# Editing a nanobody against a deazaflavin-dependent oxidoreductase

The target was a nitroreductase family deazaflavin-dependent oxidoreductase from Nonomuraea phyllanthi, or possibly one domain of it.

Target sequence: MYRGGRPGGLMRLLNRLDALMYGARWLPLSRTAVLKVAGRRSGAITSVPVAVTRHRGGEYLVSMLGPDANWVRNVRAAGGRAVLRRRGSEQPILLKEIPPEHRAEILRRYLAVAPGARPHLGLSPESPLPEFRRIAAAHPVFRIRPAGGDGLQAGQVPPS

Starting nanobody: QVQLVESGGGLVQPGGSLRLSCAASGFTLSSYINAWFRQAPGKEREGVSWLSISGDTTTYVDSVKDRFTISRHNANNTVYLQMNMLKPEDTAIYYCAARNFQRRGRTWKLITYWGQGTQVTVSS

In silico complex, binder last:
């Protein structure tokens, strides 16, 4: 979305806040969330704003920055185990990576949810599906599933 | 009691190999993300290798990729780090860790259990 050639202080503030809007009260939609995942290097929890993409009854996360994004690397190191916070609730989840050949329609839907990604990808929701297929391998997509009991335990092991 | 106990550290020549072991008691390692961390003198602790809960996914920091291998033997509740082609910059105290989210009220916190560490020294 392009604004006119006279950006004010408010417009600069909004542009700097776009990465923070996913978890802000400003957009309390089910499409924005915070992903919590174990940091692969630090051992501490990491938190990143994410846009939830809905497609054919499934929910997905997309990496606009590609496979080198820190949260993608952390998710892969954690075997997909994470916590998703949205609308003030936290849900343990398992992220399952979608093969590249199944990403194109999800990527197109993602551009509707996250219009800030359109210049980065060079596409819009109206772009032909083959254009999304061409970039699919470069943009990891994960399906969100509820975590079962296997990888997440409450109260079985003393915290100390 | 929950415990992680590392062993297998020592002094080795550059180019040599060591195998670190981390035995868990009081809990089952295959219910956790298993990890190896290291801390070199004067530096902060850093992650080195990770094994997913299922055991299907391994991850390594770039500096040790293709030289180190993490594995787990579920029957003896032990995780290993095979270290090959060791370099002086690999000198550090190596720590075993087990990590998972645990419910704390309405939130989930990342809980990490740490071992006491084992020294690895790579010197000519």
């Amino acid at each position: 979305m392009y604004r006119g050639g006279r950006p004010g202080g408010l417009m600069r503030l909004l542009n700097r806040l776009d990465a923070l809007m996913y978890g802000a009260r400003w957009l309390p939609l089910s499409r924005t969330a915070v992903l919590k995942v174990a940091g692969r290097r630090s051992g501490a929890i990491t938190s990143v704003p994410v846009a939830v993409t809905r497609h054919r009854g499934g929910e997905y996360l997309v990496s606009m920055l590609g496979p080198d994004a820190n949260w993608v690397r952390n998710v892969r190191a954690a075997g997909g185990r994470a916590v998703l916070r949205r609308r003030g609730s936290e849900q343990p989840i398992l992220l399952k990576e979608i093969p590249p050949e199944h990403r194109a329609e999800i990527l197109r839907r993602y551009l509707a949810v996250a219009p800030g990604a359109r210049p980065h990808l060079g596409l819009s929701p109206e772009s032909p599906l083959p254009e999304f297929r061409r970039i699919a391998a470069a943009h990891p997509v994960f399906r969100i599933r509820p975590a079962g009991g296997d990888g997440l335990q409450a109260g079985q092991v003393p915290p100390s | 009691q929950v415990q992680l106990v590392e062993s297998g550290g020592g002094l080795v020549q550059p180019g040599g190999s060591l195998r670190l072991s981390c035995a868990a008691s009081g809990f089952t390692l295959s219910s956790y993300i298993n990890a190896w961390f290291r801390q070199a003198p004067g530096k902060e602790r850093e992650g080195v290798s990770w094994l997913s809960i299922s055991g299907d996914t391994t991850t390594y920091v770039d500096s040790v990729k293709d030289r180190f291998t993490i594995s787990r033997h579920n029957a003896n509740n032990t995780v290993y780090l095979q270290m090959n082609m060791l370099k002086p910059e690999d000198t550090a105290i190596y720590y075993c860790a087990a990590r998972n989210f645990q419910r704390r009220g309405r939130t989930w916190k990342l809980i990490t259990y740490w071992g006491q560490g084992t020294q690895v020294t790579v010197s000519s």

The site combined a largely nonpolar strand surface (V37, A38, I45, A82, V83), a loop around R41, helical residues A77 and A78, and a stretch near the C-terminus around L152. Numbering is sequential along each chain and follows no antibody scheme.

All structures and binding effects described here were computed, not measured. Each round edited the template, meaning the best design up to that point.

## Round 1: T57N+L110F

In the starting nanobody, T57 of CDR2 grazed target R76, while L110 of CDR3 lay against target A38, A44 and I45. With both edited, computed binding went down sharply, and the pair was discarded.

No reliable pose emerged. A phenyl ring may have been too bulky for the surface that leucine covered, but the effects of the two edits could not be separated.

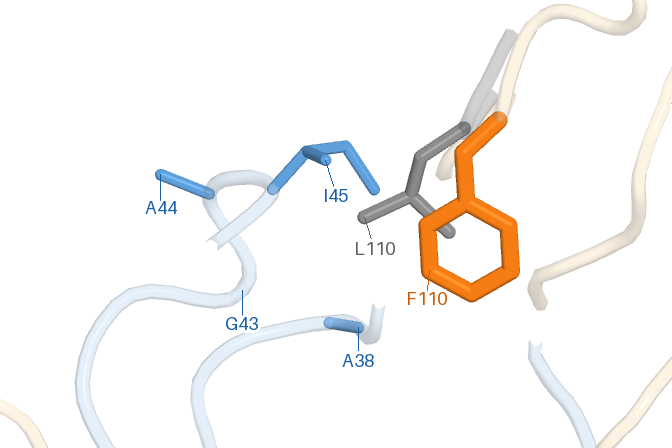
L110F beside target A38, G43, A44 and I45, with the old side chain gray, the new one orange and target residues blue. Dashes in these pictures mark polar contacts in a single prediction; only those that persist from model to model count as bonds in the text.

## Round 2: N100F

CDR3 residue N100 hydrogen-bonded to the backbone of target G151 and touched L152. Phenylalanine here was predicted to be severely damaging, so the template stood.

The variant could not be placed with confidence. The likely problem was exchanging a compact, hydrogen-bonding amide for a large nonpolar ring.

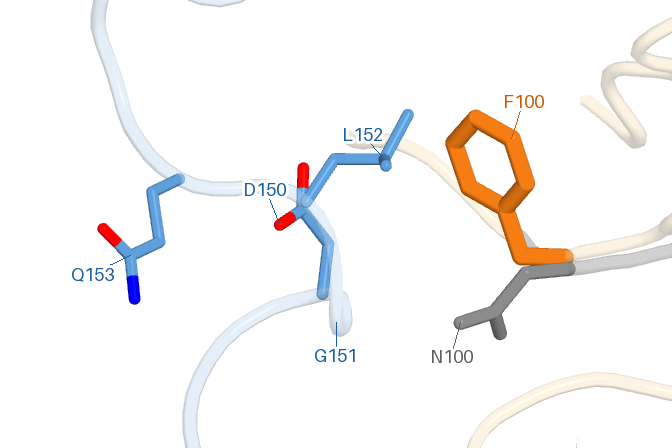
N100F with target D150, G151, L152 and Q153.

## Round 3: S31R

S31, in CDR1, only just reached target D150 and G151. The modelled interface improved with arginine, and S31R entered the template.

R31 rested against target L152, probably because its long aliphatic stem could reach a surface that serine could not. Elsewhere, binder V2 met target P158, binder Y32 met L152 and binder I33 met R81, although binder W50 lost its hydrogen bond to the target R40 backbone. The benefit may therefore have been spread across the interface.

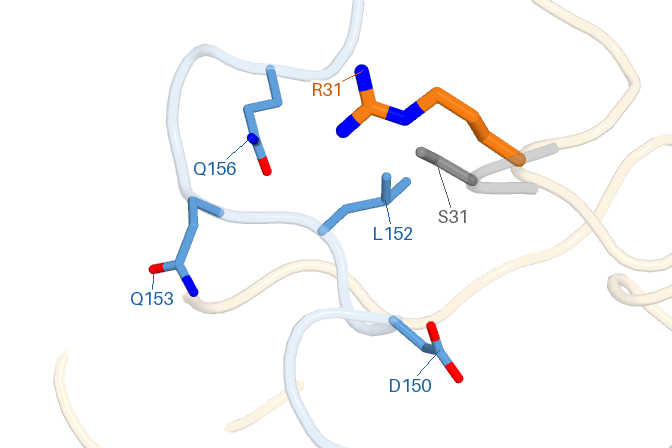
S31R with target D150, L152, Q153 and Q156.

## Round 4: Y32F+R103A

Both original residues engaged target L152: Y32 of CDR1 through packing, and R103 of CDR3 through a hydrogen bond between backbones. Computed binding fell steeply, and neither edit was kept.

There was no dependable pose to inspect. Phenylalanine retains the ring and alanine retains the backbone groups, so the old contacts did not readily explain the loss. A change in CDR3 conformation was one possibility.

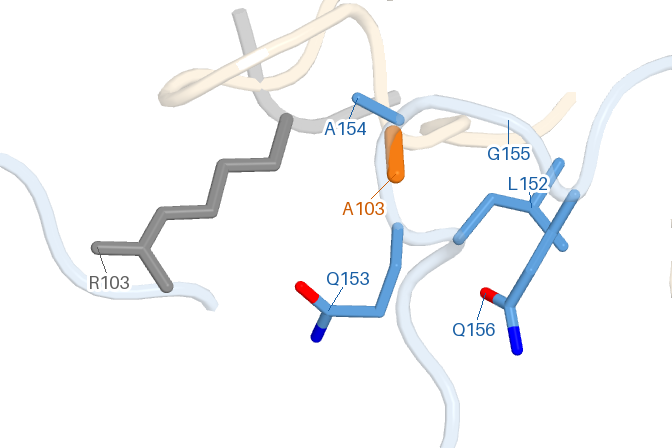
R103A, laid onto the template's pose, with target L152 through Q156.

## Round 5: L110V

This edit shortened the CDR3 leucine that covered target A38, A44 and I45. It was predicted to be highly damaging, and leucine stayed.

No convincing binding arrangement was found. Valine is also hydrophobic, but it branches closer to the backbone and may have fallen short of this nonpolar patch.

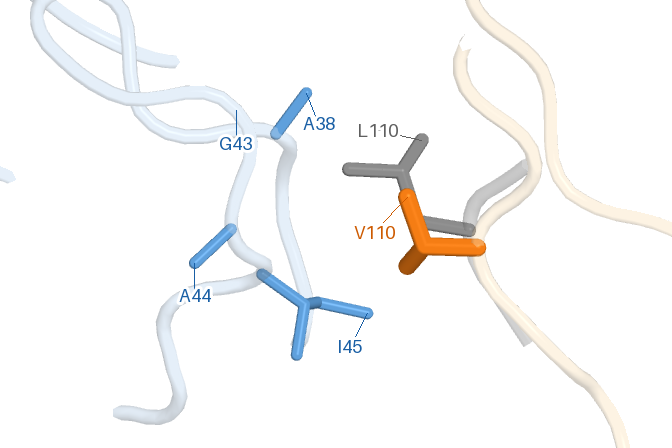
L110V, superimposed on the template's pose, with target A38, G43, A44 and I45.

## Round 6: R31L

Leucine replaced the CDR1 arginine that leaned on target L152. The modelled interface deteriorated markedly, so R31 was retained.

L31 made no lasting target contact, and the nanobody shifted. Binder R99 gained a hydrogen bond to the target G43 backbone, but binder F37 lost target R41, and binder N100 and F101 lost hydrogen bonds to the backbones of D150 and L152, respectively. Since both serine and leucine fared worse than arginine, reach or charge seemed more useful here than hydrophobicity alone.

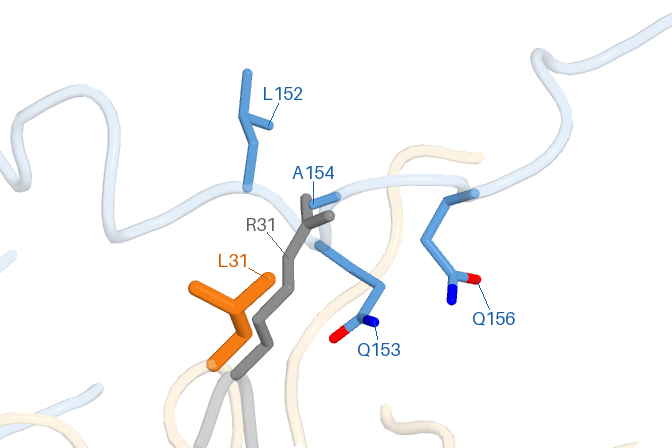
R31L with target L152, Q153, A154 and Q156.

## Round 7: F101I

F101 of CDR3 sat against target I45, R81, A82 and V83, while its backbone hydrogen-bonded to that of L152. Isoleucine sent computed binding far down and was rejected.

The variant had no trustworthy pose. A smaller, branched side chain probably could not replace the broad ring at a position linking the target's strands to its C-terminal stretch.

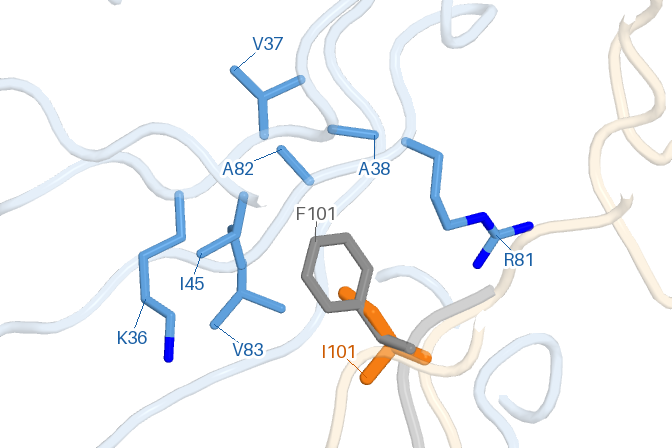
F101I, laid onto the template's pose, with target residues including V37, I45, R81, A82 and V83.

## Round 8: F101I+R103Q

Two CDR3 residues changed together: F101, which covered the strand surface, and R103, whose backbone bonded to that of target L152. The combination was predicted to be severely damaging, leaving the template unchanged.

Again the pose was uncertain. F101I alone had already caused a large loss, so this round showed only that R103Q did not rescue it.

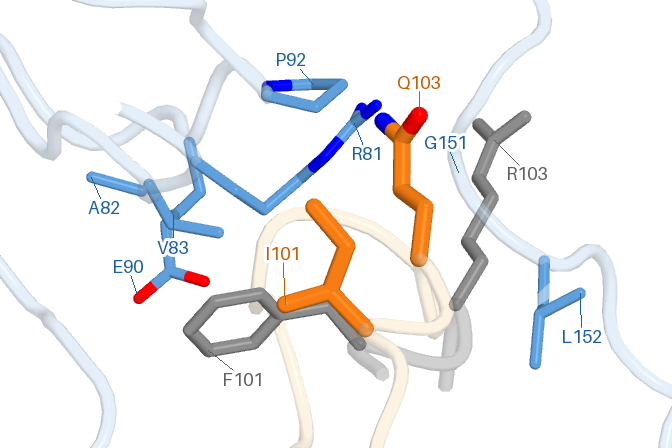
F101I+R103Q, laid onto the template's pose, with target residues including R81, V83, E90 and L152.

## Round 9: R99Q

R99 of CDR3 touched target A38 and hydrogen-bonded to the backbones of G39 and S42. With glutamine, computed binding went up substantially, and R99Q joined S31R in the template.

Q99 bonded instead to the target G43 backbone, and binder F37 gained contact with G43, while binder Q102 lost target V157. A shorter, neutral side chain may have fitted better here, with no charge to bury. The new bond was unlikely to be the whole story, because R99 had also bonded to G43 in round 6.

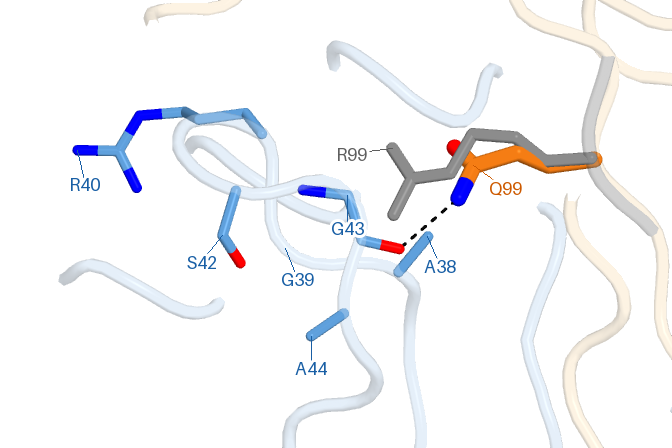
R99Q with target A38, G39, R40, S42, G43 and A44.

## Round 10: Q102L

Q102 of CDR3 lay alongside target L152 and A154. Leucine was predicted to be tolerated, but offered no clear gain and was not adopted.

L102 contacted target L152, Q153 and V157. Binder L110 picked up target A44, while binder F37 lost S42. These exchanges apparently balanced, suggesting that the amide was dispensable.

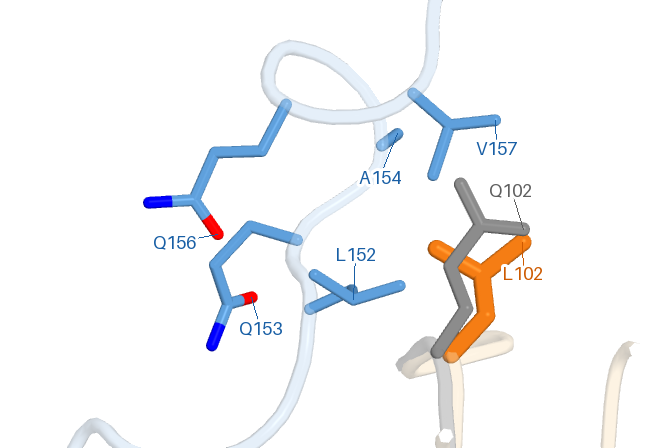
Q102L with target L152, Q153, A154, Q156 and V157.

## Round 11: S52D

S52 of CDR2 made marginal contact with target G79. The modelled interface deteriorated with aspartate, and serine remained.

D52 found no consistent partner. Binder L110 gained target A44 and binder T112 bonded to the G43 backbone, while binder F37 and Q102 lost S42 and A154, respectively. An unpaired charge near the interface may have cost more than the rearrangement returned.

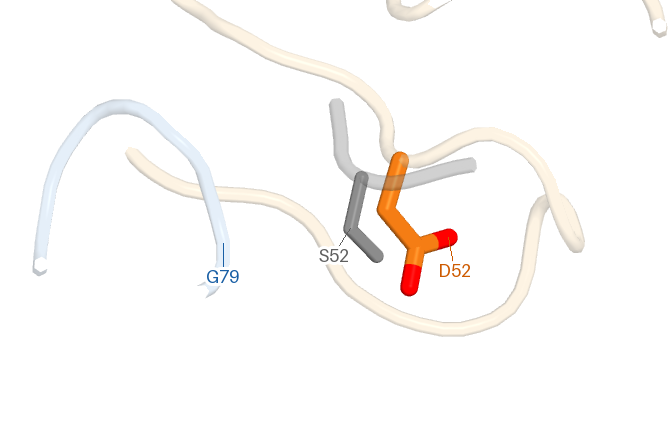
S52D with target G79.

## Round 12: I33V

I33 of CDR1 nestled against target A78 and R81. Trimming it to valine was predicted to be damaging, and the edit was dropped.

V33 merely brushed the same two residues. Isoleucine's extra carbon probably supplied the reach needed for close packing.

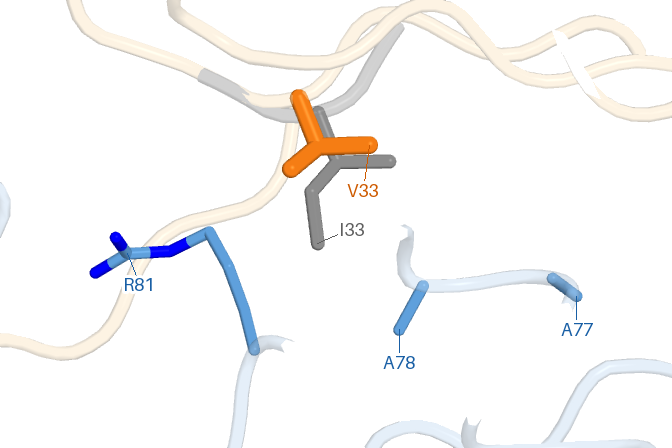
I33V with target A77, A78 and R81.

## Round 13: N100H

In the current template, CDR3 residue N100 hydrogen-bonded to target R81 and touched L152. Computed binding dropped heavily with histidine, so asparagine was kept.

No pose could be assigned reliably. Histidine can form hydrogen bonds, yet it fared badly, as phenylalanine had. This position therefore seemed to depend on asparagine's size and geometry, beyond polarity alone.

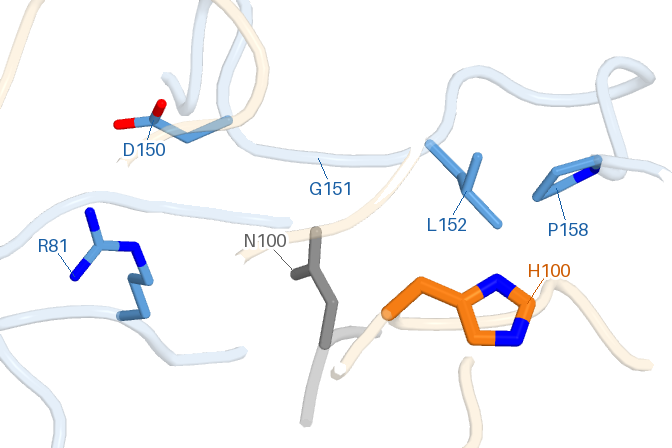
N100H with target R81, D150, G151, L152 and P158.

## Round 14: Y32L

This edit exchanged the CDR1 tyrosine resting on target L152 for an aliphatic residue. The modelled interface deteriorated greatly, and the template was unchanged.

L32 met target P158 instead, and the pose moved. Binder R31 and N100 both lost L152, and binder Q102 lost A154. The aromatic ring may have helped organize several contacts around this part of the target.

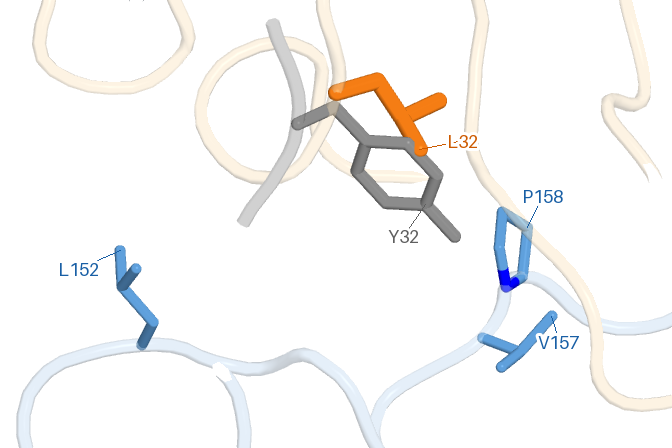
Y32L with target L152, V157 and P158.

## Round 15: T107S

T107 of CDR3 sat against target E90. Computed binding was essentially unchanged with serine, and the template kept threonine.

S107 only skimmed E90, suggesting that the packing supplied by threonine's methyl group contributed little.

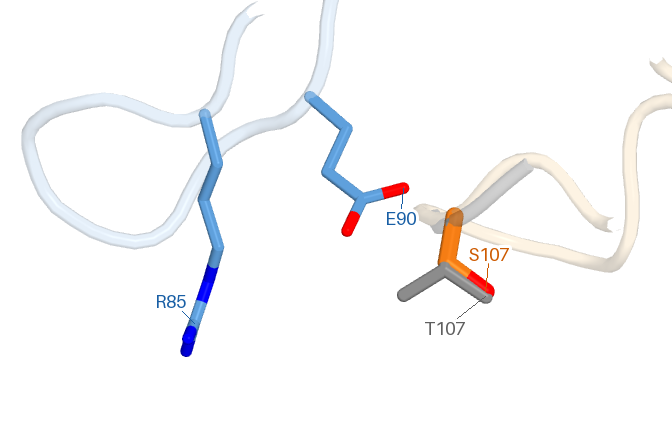
T107S with target R85 and E90.

## Round 16: Y32F+T57S

Y32 of CDR1 contacted target L152, whereas T57 of CDR2 now had no persistent target partner. The pair was predicted to be advantageous, and both edits were carried forward.

F32 kept L152 and added target V157, while S57 still lacked a stable contact. Removing the hydroxyl while preserving the ring plausibly suited these nonpolar neighbors, although neither edit was tested alone. The result also pointed toward R103A as the problem in round 4, but the templates differed.

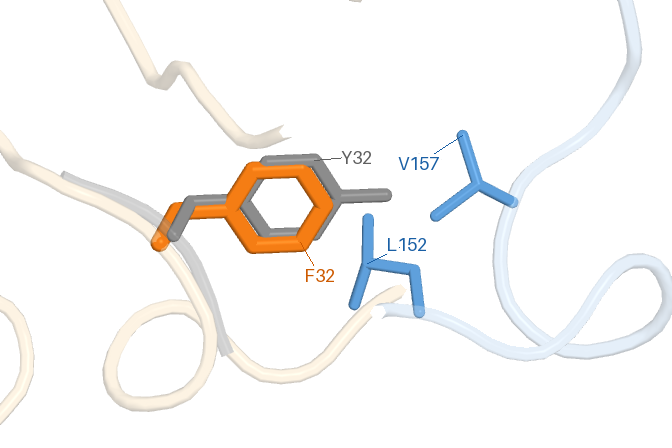
Y32F with target L152 and V157.

## The final design and what the target wants

The best design was S31R+Y32F+T57S+R99Q. Its computed binding was far better than that of the starting nanobody, and its interface was predicted with confidence.

Final sequence: QVQLVESGGGLVQPGGSLRLSCAASGFTLSRFINAWFRQAPGKEREGVSWLSISGDSTTYVDSVKDRFTISRHNANNTVYLQMNMLKPEDTAIYYCAAQNFQRRGRTWKLITYWGQGTQVTVSS

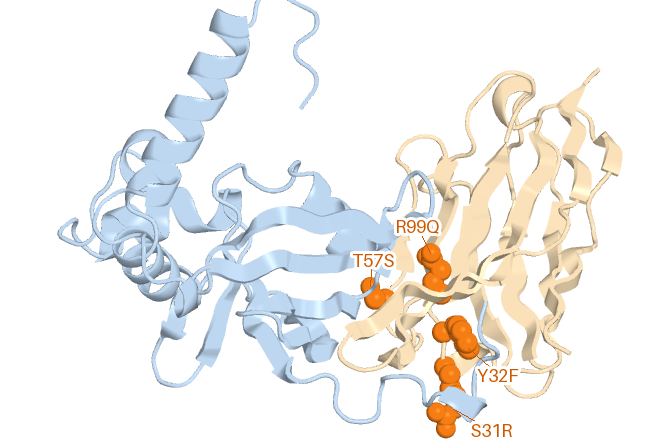
The final complex, with the target pale blue, the binder pale orange and the side chains changed from the start as orange spheres.

The predictions favored well-fitted hydrophobic side chains over the target's strands and neighboring helix: binder F101 on I45 and R81 through V83, binder L110 on A38 and I45, and binder I33 on A78 and R81. Binder W108 covered target V83, E90 and P92, while binder F37, G47 and W50 met target R40 through G43, although these positions were never edited.

Around target L152, the predictions favored a long arginine at binder position 31, an aromatic ring at 32 and a compact asparagine at 100. At position 99, they strongly preferred glutamine, bonded to the target backbone, over arginine. Positions 102 and 107 each accepted the one alternative tried.

The edits to avoid, on these predictions, were smaller side chains at binder positions 33, 101 and 110, rings at 100, leucine at 31 or 32, and aspartate at 52. Keeping R103 appeared prudent, though its role was never isolated. Across this site, shape and reach seemed to matter more than simply keeping a residue polar or hydrophobic.